A binder at this site must solve two chemical problems at once: burying nonpolar side chains away from water, and compensating any charged or polar groups it covers along the way. The target is an S-adenosyl-L-methionine-dependent methyltransferase from Omphalotaceae, possibly a single domain of it. Every structure and outcome here is a computational prediction, and none is a laboratory measurement.

Target sequence: MFNAHQHHHHSPHDHGHDSNVEANRTHFDESAAKYEDDPVFIEFAEKVGIAIREVYPFDPNSTTALDFACGTGLTTRSYAPYVKSVLGVDISQKMLDKFMKQAEEKGFADKVTCVCTELKGAEGELDGLKFDIITCSMAYHHFHSIKDITTILCNYLKPNGMLLVIDIEAPEVEAGSENPIFEKMKDHDSVAHKHGFGVEEMKTVFEGAGLVSFDMKHVTHASLVGKFDFDAFLAKGVKPAN

Starting design, a 73-residue minibinder: FFGNWKNMFFTLVEFAMEILVEQLRDVIDSGDGDEEAARELRRDLRELYRYAREFFPDQLDPDDEREIERLLR

Computed backbone of the complex, before any changes:
Amino acid sequence: MFNAHQHHHHSPHDHGHDSNVEANRTHFDESAAKYEDDPVFIEFAEKVGIAIREVYPFDPNSTTALDFACGTGLTTRSYAPYVKSVLGVDISQKMLDKFMKQAEEKGFADKVTCVCTELKGAEGELDGLKFDIITCSMAYHHFHSIKDITTILCNYLKPNGMLLVIDIEAPEVEAGSENPIFEKMKDHDSVAHKHGFGVEEMKTVFEGAGLVSFDMKHVTHASLVGKFDFDAFLAKGVKPAN
Amino acid sequence: FFGNWKNMFFTLVEFAMEILVEQLRDVIDSGDGDEEAARELRRDLRELYRYAREFFPDQLDPDDEREIERLLR
């Protein structure tokens, strides 16, 4: 929502928009899928998928995966061919409806299940299931305590299991030289972590949850109109054997 | 609220548009006649707005669209 200098300026409107509610509903339904055709989005998602597959030794006969905060299943689909099964977890039933529909359309329905719940680490959650790999993409910046959520996710890893987190990197500039996008994130109510994530922060969180073999690497870069840059990382940690 | 790749990309695009709108308003409100600065900001805003309308049409706030369209006239 833009502030302060908004003018109440009434000019002749686009007559098609105001008078065509049914066509607008159909148009919006078609347009809801258009972002998957975006070349920037496609390249970004492909590089994340490659990074995941480079880090984890998937086995289609044995690997069980949890995709936490899975949304419509972009991350799930990047490794679905290479796992025995994947469980998607999200708090939005609308997202999980799309998640399952996309899994069916892409031919992965036989490997994919979902649960609509908020994981709290309570006994009996997910029927006591544990997983070889847990992925969480583009969701950590929304959690109030990434320490708490990382600890919860570690409860669902098998011994030697791997947690992979993908999100936006912190810029490496000093305070006061921050990327303008991150200044806007400070004002946004839905973003709990307003500066992206740095290596030391993620390492502290992963090791504090009991994970070992921490590593964090740059995955990809994007720029909007040549002015607004952001980078994505993949952070890895392994649950000890004992 | 849990993450969605579409929502993350749109959030970043939305922030970029808000920055451009604020910068363009500042140039216009200053009254110093920096026409080249205003022209460059309108070009960038127009490009980003066109991108947002093409790939994220279901997420644009109509009030924000009206303000952007006013600034781009």
């Amino acid at each position: 929502m833009f502030n302060a200098h908004q003018h109440h300026h009434h000019s002749p409107h686009d007559h098609g928009h105001d008078s065509n509610v049914e066509a607008n509903r159909t148009h919006f339904d078609e347009s809801a899928a258009k972002y998957e055709d975006d070349p920037v989005f496609i390249e970004f998602a492909e590089k994340v998928g490659i990074a995941i597959r480079e880090v984890y030794p998937f086995d289609p006969n044995s690997t069980t995966a949890l995709d936490f905060a899975c949304g419509t299943g972009l991350t799930t689909r990047s490794y679905a061919p290479y796992v025995k099964s994947v469980l998607g977890v999200d708090i939005s039933q609308k997202m999980l409806d799309k998640f399952m529909k996309q899994a069916e359309e892409k031919g992965f329905a036989d490997k994919v299940t979902c649960v609509c719940t908020e994981l709290k680490g309570a006994e009996g959650e997910l029927d006591g299931l544990k997983f070889d790999i847990i992925t969480c993409s583009m969701a950590y910046h929304h959690f109030h305590s990434i320490k708490d959520i990382t600890t919860i996710l570690c409860n669902y890893l098998k011994p030697n299991g791997m947690l992979l987190v993908i999100d936006i990197e912190a810029p490496e500039v000093e305070a006061g030289s921050e990327n303008p996008i991150f200044e806007k994130m400070k004002d946004h109510d839905s973003v709990a972590h307003k500066h992206g994530f740095g290596v030391e922060e993620m390492k502290t969180v992963f090791e504090g949850a009991g994970l070992v073999s921490f590593d964090m690497k740059h995955v990809t870069h994007a720029s909007l109109v040549g002015k607004f840059d952001f980078d994505a990382f993949l952070a890895k940690g392994v649950k000890p054997a004992n | 609220f849990f993450g969605n790749w579409k929502n993350m990309f749109f959030t970043l695009v939305e922030f970029a548009m808000e920055i451009l709108v604020e910068q363009l308003r500042d140039v216009i409100d200053s009254g110093d006649g920096d026409e080249e600065a205003a022209r460059e900001l309108r070009r960038d805003l127009r490009e980003l707005y066109r991108y947002a309308r093409e790939f994220f049409p279901d997420q644009l706030d109509p009030d924000d669209e009206r303000e952007i369209e006013r600034l781009l006239r």

Two binder helices face the target. Each variant is compared with the parent, the best design so far. Substituted residues always belong to the binder, and the residues they contact belong to the target.

## Variant 1

The substitutions are Phe9 to Trp, Met17 to Pro and Leu20 to Gln, all in the first helix. Phe9 rests against the target's Val40, Phe41 and Phe44, Leu20 meets Phe228, and Met17 has no regular partner.

Predicted binding is much weaker. No reliable placement emerges, so contacts cannot explain the loss. Proline lacks a backbone NH and may disrupt the helix, though the other changes could contribute.

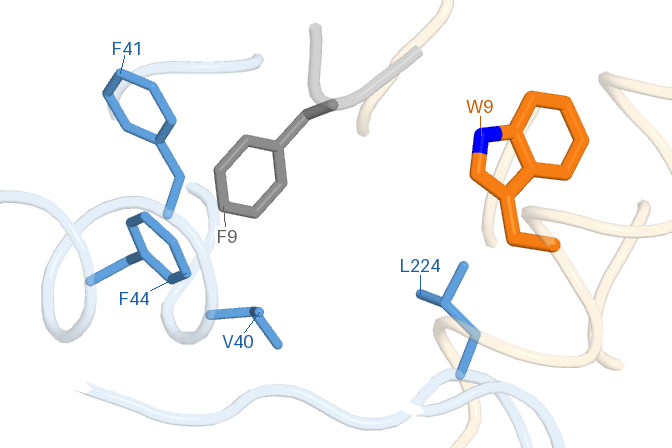
Phe9 to Trp, overlaid on the parent's pose near Val40, Phe41 and Phe44, with the old side chain gray, the new one orange and target residues blue. Throughout, dashed lines are the polar contacts of just the one model drawn; a bond that most other predictions lack is treated as absent in the text.

## Variant 2

Next come Lys6 to Arg, Asn7 to His and Ala16 to Tyr. Lys6 lies against the target's Tyr35 and Ala16 against Phe228, while Asn7 makes no lasting contact.

Computed binding is essentially unchanged, and the parent stays. Arg6 adds Ala32, His7 reaches His142, and Tyr16 hydrogen bonds to the backbone of Asp229. However, the binder shifts and its Ile19 leaves Phe228, so gains and losses may cancel.

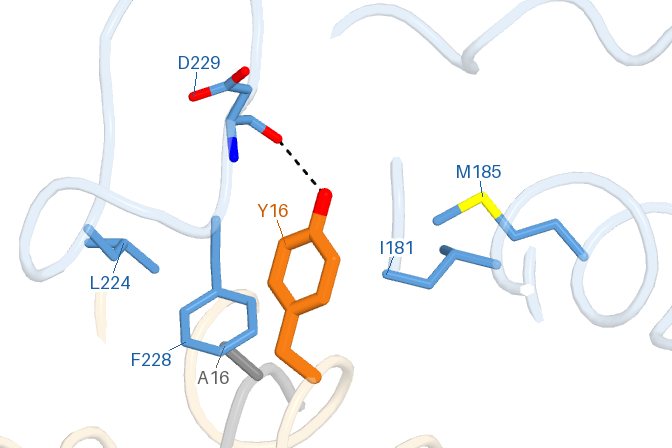
Ala16 to Tyr, with the target's Leu224, Phe228 and Asp229.

## Variant 3

This variant combines Phe9 to Met with Leu12 to Phe. Phe9 sits on the target's Val40, Phe41 and Phe44, and Leu12 touches Phe230.

The design is predicted to bind more tightly and becomes the parent. Met9 moves to Phe230, while Phe12 spans Ile168, Ile181, Phe182, Met185 and Phe230. The ring probably fills a hydrophobic hollow that leucine only borders, although the pair is not tested separately.

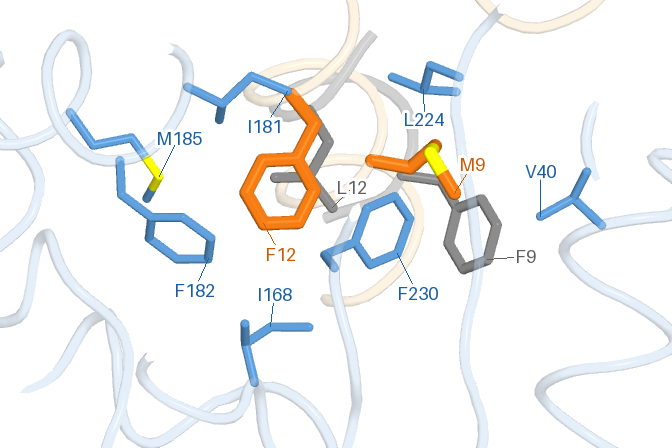
Leu12 to Phe and Phe9 to Met, with the target's Ile168, Ile181, Phe182, Met185 and Phe230.

## Variant 4

Here we make Phe15 to Met, Glu22 to Asn and Phe55 to Ala. Phe15 covers the target's Lys184, Met185 and His188, and Glu22 forms a salt bridge with Lys184. Phe55, in the second helix, lies across Tyr35, Asp38 and Pro39.

Computed binding goes down, so all are dropped. Met15 keeps the same partners, but Asn22 loses the salt bridge, Ala55 only grazes Asp38, and the binder's Tyr51 loses its hydrogen bond to Asp38. These losses seem likelier causes than the methionine.

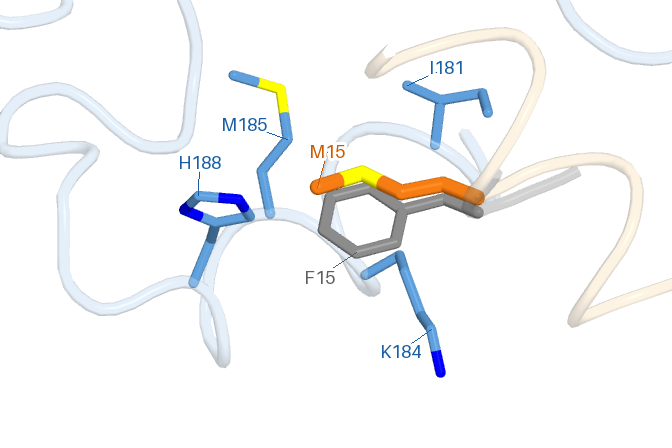
Phe15 to Met, beside the target's Lys184, Met185 and His188.

## Variant 5

Consider Phe2 to Arg with Leu48 to Ile. Phe2, ahead of the first helix, contacts the target's Tyr35, Glu36, Phe41 and Leu74. Leu48, in the second, meets Leu224 and Val225.

This is expected to be a weaker binder, and the parent stands. Ile48 retains its neighbors, whereas Arg2 merely brushes His142. A charged group plausibly cannot replace the ring on a largely nonpolar patch, though isoleucine's branching may also suit the helix less well.

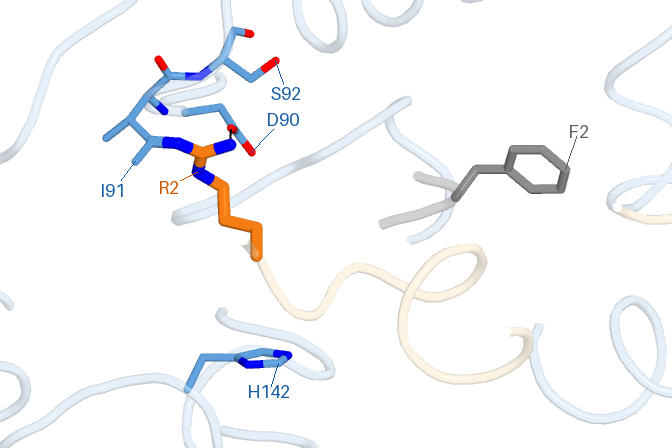
Phe2 to Arg, with the parent overlaid on the new pose near the target's Asp90, Ile91, Ser92 and His142.

## Variant 6

The first helix receives Met9 to Phe, Phe12 to Pro and Phe15 to Ala. Met9 touches the target's Phe230, Phe12 fills the hollow around Ile168 and Phe182, and Phe15 covers Lys184, Met185 and His188.

The predicted effect is strongly negative, and nothing is kept. Phe9 finds Val40, Phe41 and Leu224, but Pro12 and Ala15 hardly reach the target. Proline is the leading suspect because it both empties the hollow and interrupts helical hydrogen bonding.

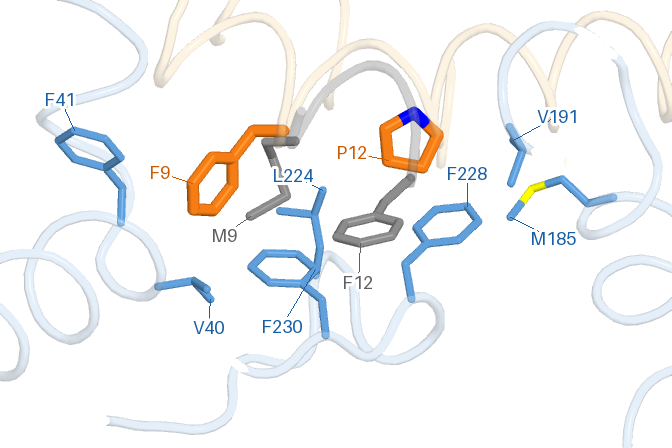
Phe12 to Pro and Met9 to Phe, with the target's Val40, Phe41, Met185, Leu224 and Phe230.

## Variant 7

Trp5 to Gln is paired with Asp61 to Glu. Trp5 nestles among the target's Val40, Phe41, Phe44 and Met138, while Asp61 lies in a loop without a consistent partner.

The variant is predicted to bind more weakly and is set aside. Gln5 scarcely meets His142, and Glu61 remains unengaged. The likely cost is removing a large indole from a hydrophobic pocket that a polar amide cannot fill.

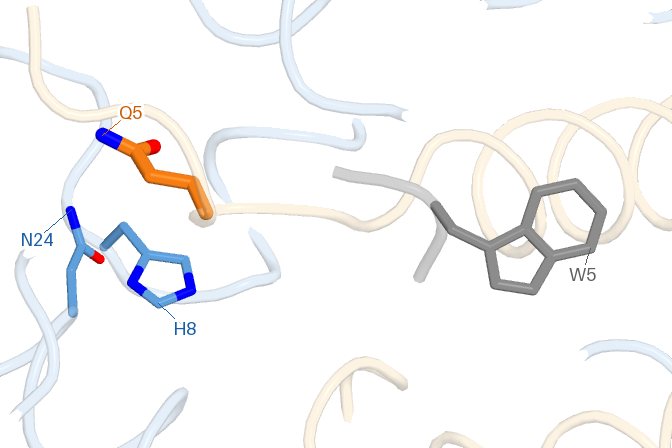
Trp5 to Gln, with the parent overlaid on the new pose and the target's His8 and Asn24 drawn.

## Variant 8

Now take Phe2 to Ser and Phe55 to His. Phe2 contacts the target's Tyr35, Glu36, Phe41 and Leu74, and Phe55 covers Tyr35, Asp38 and Pro39.

Predicted binding is weaker, leaving the parent in place. Ser2 settles by Met95. His55 hydrogen bonds to Asp38, but the binder's Tyr51 loses that same partner. One polar bond apparently replaces another while aromatic packing is given up.

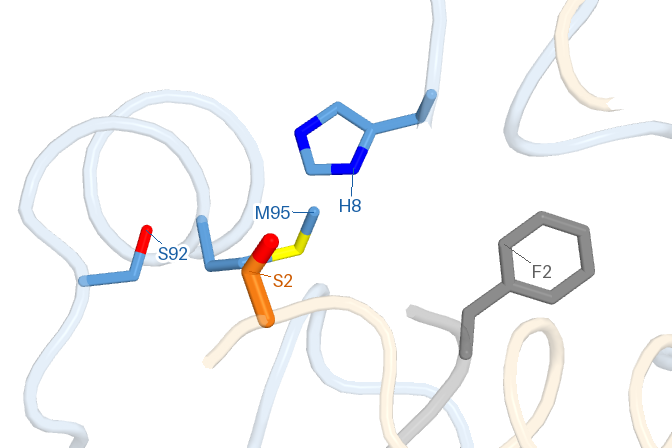
Phe2 to Ser, with the parent overlaid on the new pose near the target's His8, Ser92 and Met95.

## Variant 9

The substitutions are Phe12 to Met, Val13 to Thr and Tyr51 to His. Phe12 occupies its hydrophobic hollow, Val13 touches the target's Leu224, and Tyr51 hydrogen bonds to Asp38.

Computed binding holds about level, and the parent is retained. Met12 still reaches Ile168, Ile181 and Phe230, Thr13 eases away from Leu224, and His51 preserves the hydrogen bond. Methionine seems an adequate filler, perhaps helped by the binder's Trp5 gaining Val48, Leu74 and a hydrogen bond to Thr75.

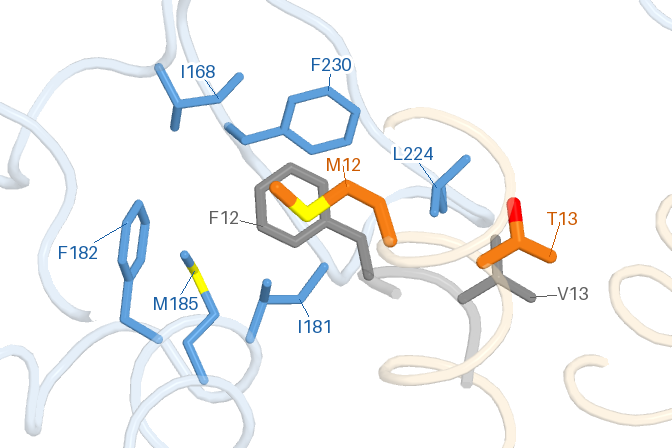
Phe12 to Met and Val13 to Thr, with the target's Ile168, Ile181, Leu224 and Phe230.

## Variant 10

This set is Met8 to Ile, Thr11 to Arg and Tyr51 to Arg. Met8 contacts the target's Met138, His141, Ile168 and Met185. Thr11 has no stable partner, and Tyr51 hydrogen bonds to Asp38.

Computed binding goes up, and all three pass into the new parent. Ile8 keeps Met138 and His141, Arg11 reaches His188, and Arg51 forms a salt bridge with Asp38 while lying against Val40. The binder's Trp5 also gains Ala45, Val48 and Leu74. Charge pairing and a better seated tryptophan may both help, but no substitution can be credited alone.

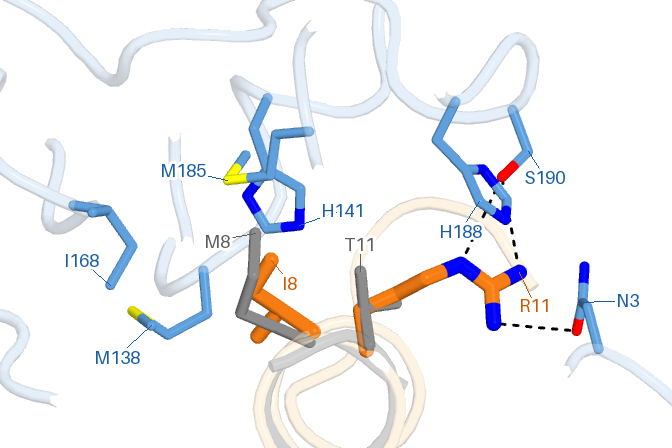
Met8 to Ile and Thr11 to Arg, with the target's Met138, His141, His188 and Ser190.

## Variant 11

We try Asn4 to Tyr, Glu18 to Leu and Glu40 to Gln. Asn4 skims the target's Ala69, Met138 and His142. Glu18 pairs with Lys184 and touches the target's N-terminus, while Glu40 pairs with Lys227.

The predicted effect is negative, so the parent remains. Tyr4 fits against Ala69, Ala139 and His142, but Leu18 and Gln40 disengage. The lost salt bridges probably outweigh any benefit from the ring.

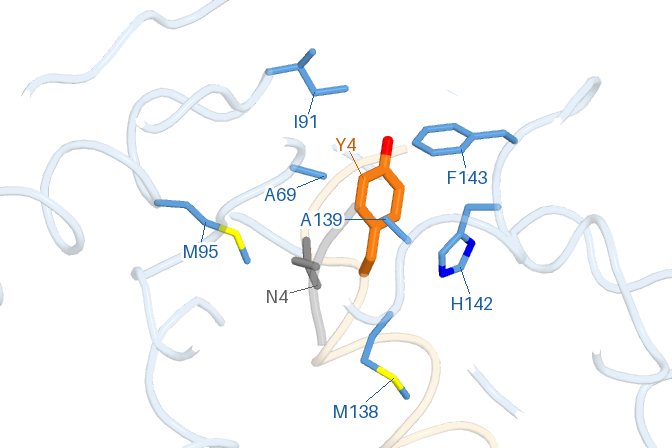
Asn4 to Tyr, with the target's Ala69, Met138, Ala139 and His142.

## Variant 12

Gly3 to Ser accompanies Trp5 to Gln. Gly3 has no regular contact, whereas Trp5 lies among the target's Phe44, Ala45, Val48, Leu74, Ser137 and Met138.

A weaker binder is expected, and neither change is adopted. Ser3 and Gln5 find no lasting partners, and the binder's Lys6 and Arg11 lose contacts as the pose moves. Together with variant 7, this suggests that Trp5 anchors the helix.

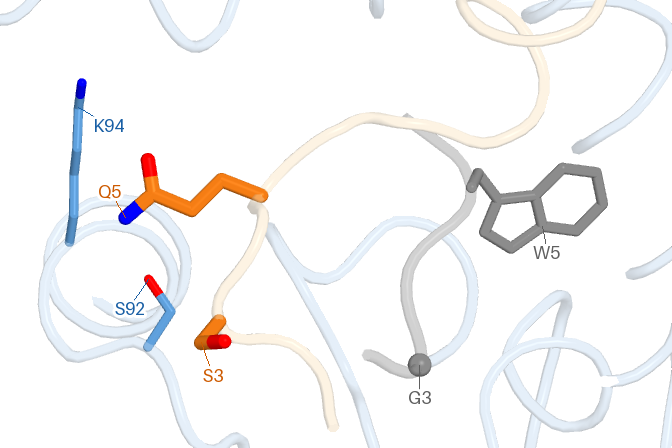
Trp5 to Gln and Gly3 to Ser, with the parent overlaid on the new pose near the target's Ser92 and Lys94.

## Variant 13

Next are Asn4 to Val, Met9 to Phe and Phe15 to Ala. Asn4 lightly meets the target's Ala69, Met138 and His142, Met9 touches Phe41, and Phe15 covers Ile181, Lys184, Met185 and His188.

Predicted binding is stronger, making this the parent. Val4 sits against Met138 and His142, and Phe9 joins Val40, Phe41, Phe44 and Phe230. Ala15 keeps only Lys184, while the binder's Phe12 gains Phe182 and Met185, perhaps because it has more room. Phe9 and Ala15 also occur in variant 6, which strengthens the case against proline there.

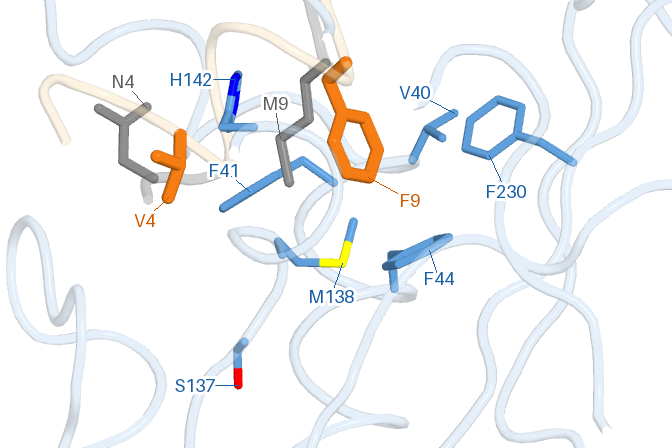
Asn4 to Val and Met9 to Phe, with the target's Val40, Phe41, Phe44, Met138, His142 and Phe230.

## Variant 14

This variant carries Trp5 to Ile, Asp44 to Phe and Phe55 to Ser. Trp5 fills the pocket around the target's Phe44 and Leu74. Asp44 touches Val225 and pairs with Lys227. Phe55 covers Tyr35, Asp37, Asp38 and Pro39, with a backbone hydrogen bond to Tyr35.

Computed binding goes down sharply, and the parent is kept. Ile5 moves out to Ala139 and His142, the binder's Phe44 keeps its neighbors without the salt bridge, and Ser55 only hydrogen bonds to Asp38. Several losses coincide, but hydrophobicity alone seems insufficient at position 5.

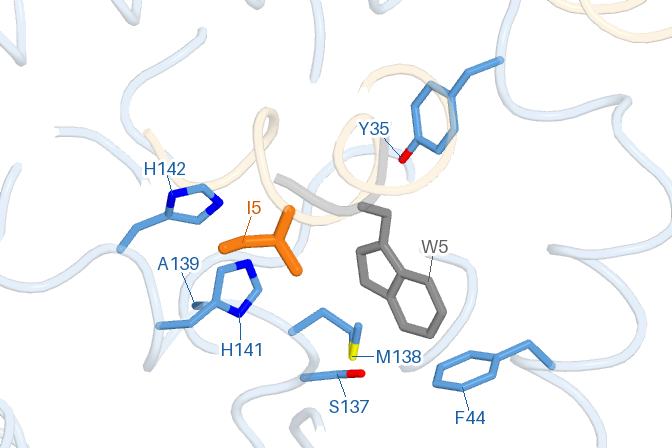
Trp5 to Ile, with the target's Phe44, Met138, Ala139 and His142.

## Variant 15

Here the changes are Ala16 to Phe, Asp44 to Tyr and Leu48 to Ile. Ala16 faces the target's Phe228, Asp44 pairs with Lys227, and both Asp44 and Leu48 touch Val225.

The design is predicted to bind far more weakly and is discarded. Without a dependable pose, the cause is uncertain. Tyr16 is tolerated in variant 2, so bulk at position 16 alone is a poor explanation. Losing the charge at position 44 may contribute.

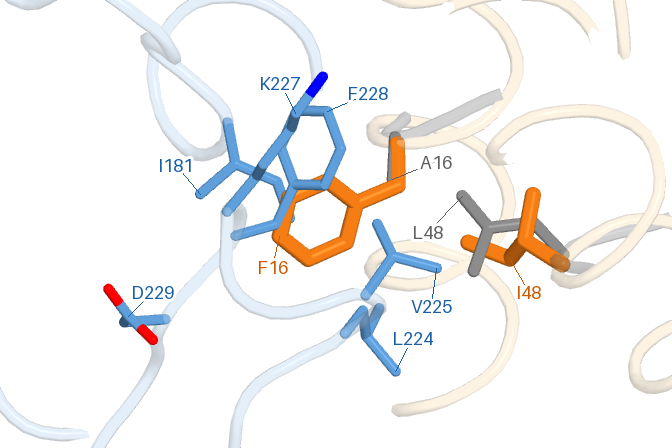
Ala16 to Phe and Leu48 to Ile, overlaid on the parent's pose near the target's Val225, Lys227 and Phe228.

## Variant 16

Consider Glu47 to Lys, Phe55 to Arg and Asp58 to Ile. Glu47 touches the target's Val225, Phe55 covers Tyr35 and Asp37 through Pro39, and Asp58 grazes Phe28 and Ala32.

Predicted binding is much weaker, so the parent stands. Lys47 stays on Val225, and Ile58 just reaches His27. Arg55 keeps the backbone hydrogen bond but packs only against Asp38. Lost ring packing is a likely cause, possibly compounded by positive charge near the target's Lys227.

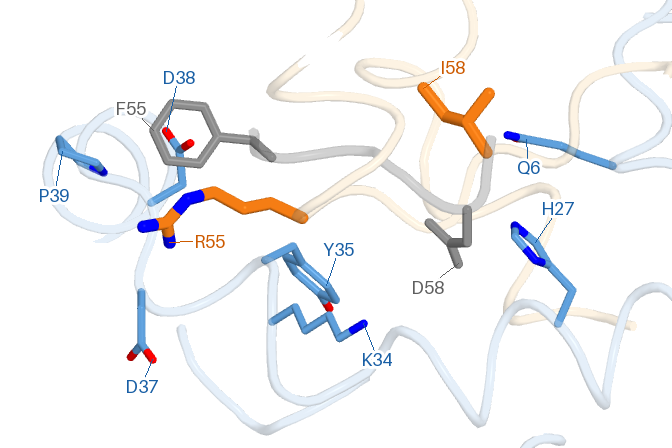
Phe55 to Arg and Asp58 to Ile, with the target's His27, Tyr35, Asp37, Asp38 and Pro39.

## What the site asks for

The best design is variant 13, which builds on variants 3 and 10 and is predicted to bind far more tightly than the start.

Final sequence: FFGVWKNIFFRFVEAAMEILVEQLRDVIDSGDGDEEAARELRRDLRELYRRAREFFPDQLDPDDEREIERLLR

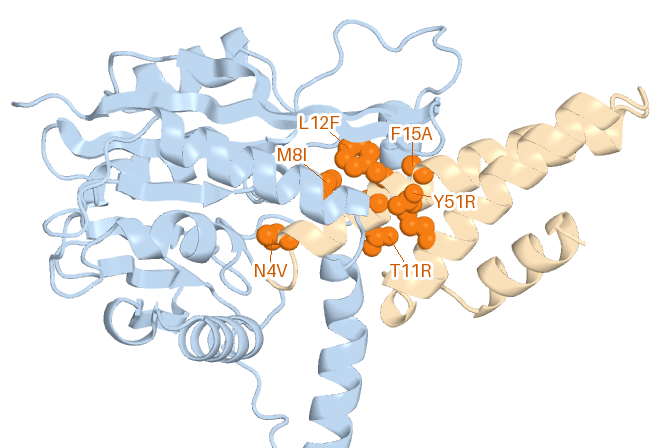
The final complex, with the target pale blue, the binder pale orange and side chains that differ from the start as orange spheres.

The predictions favor a first helix with a large hydrophobic face. The binder's Trp5 fills the pocket at the target's Phe44, Val48, Leu74 and Met138, and Phe9 joins the neighboring aromatic cluster. Position 12 suits a large nonpolar side chain, phenylalanine or possibly methionine, against Ile168, Ile181 and Phe230. Compact nonpolar residues serve at binder positions 4 and 8, and alanine suffices at 15.

Around this core, the predictions favor complementary charges: binder Glu18 and Glu22 near the target's Lys184, Glu40 and Asp44 near Lys227, and Arg51 against Asp38. They also favor keeping the binder's Phe2 and Phe55, since every variant replacing either has weaker computed binding. Because substitutions come in groups, each preference is an inference. On that evidence, avoid proline within the first helix, smaller or polar replacements for Trp5, and neutral residues in place of the acids that meet the target's lysines.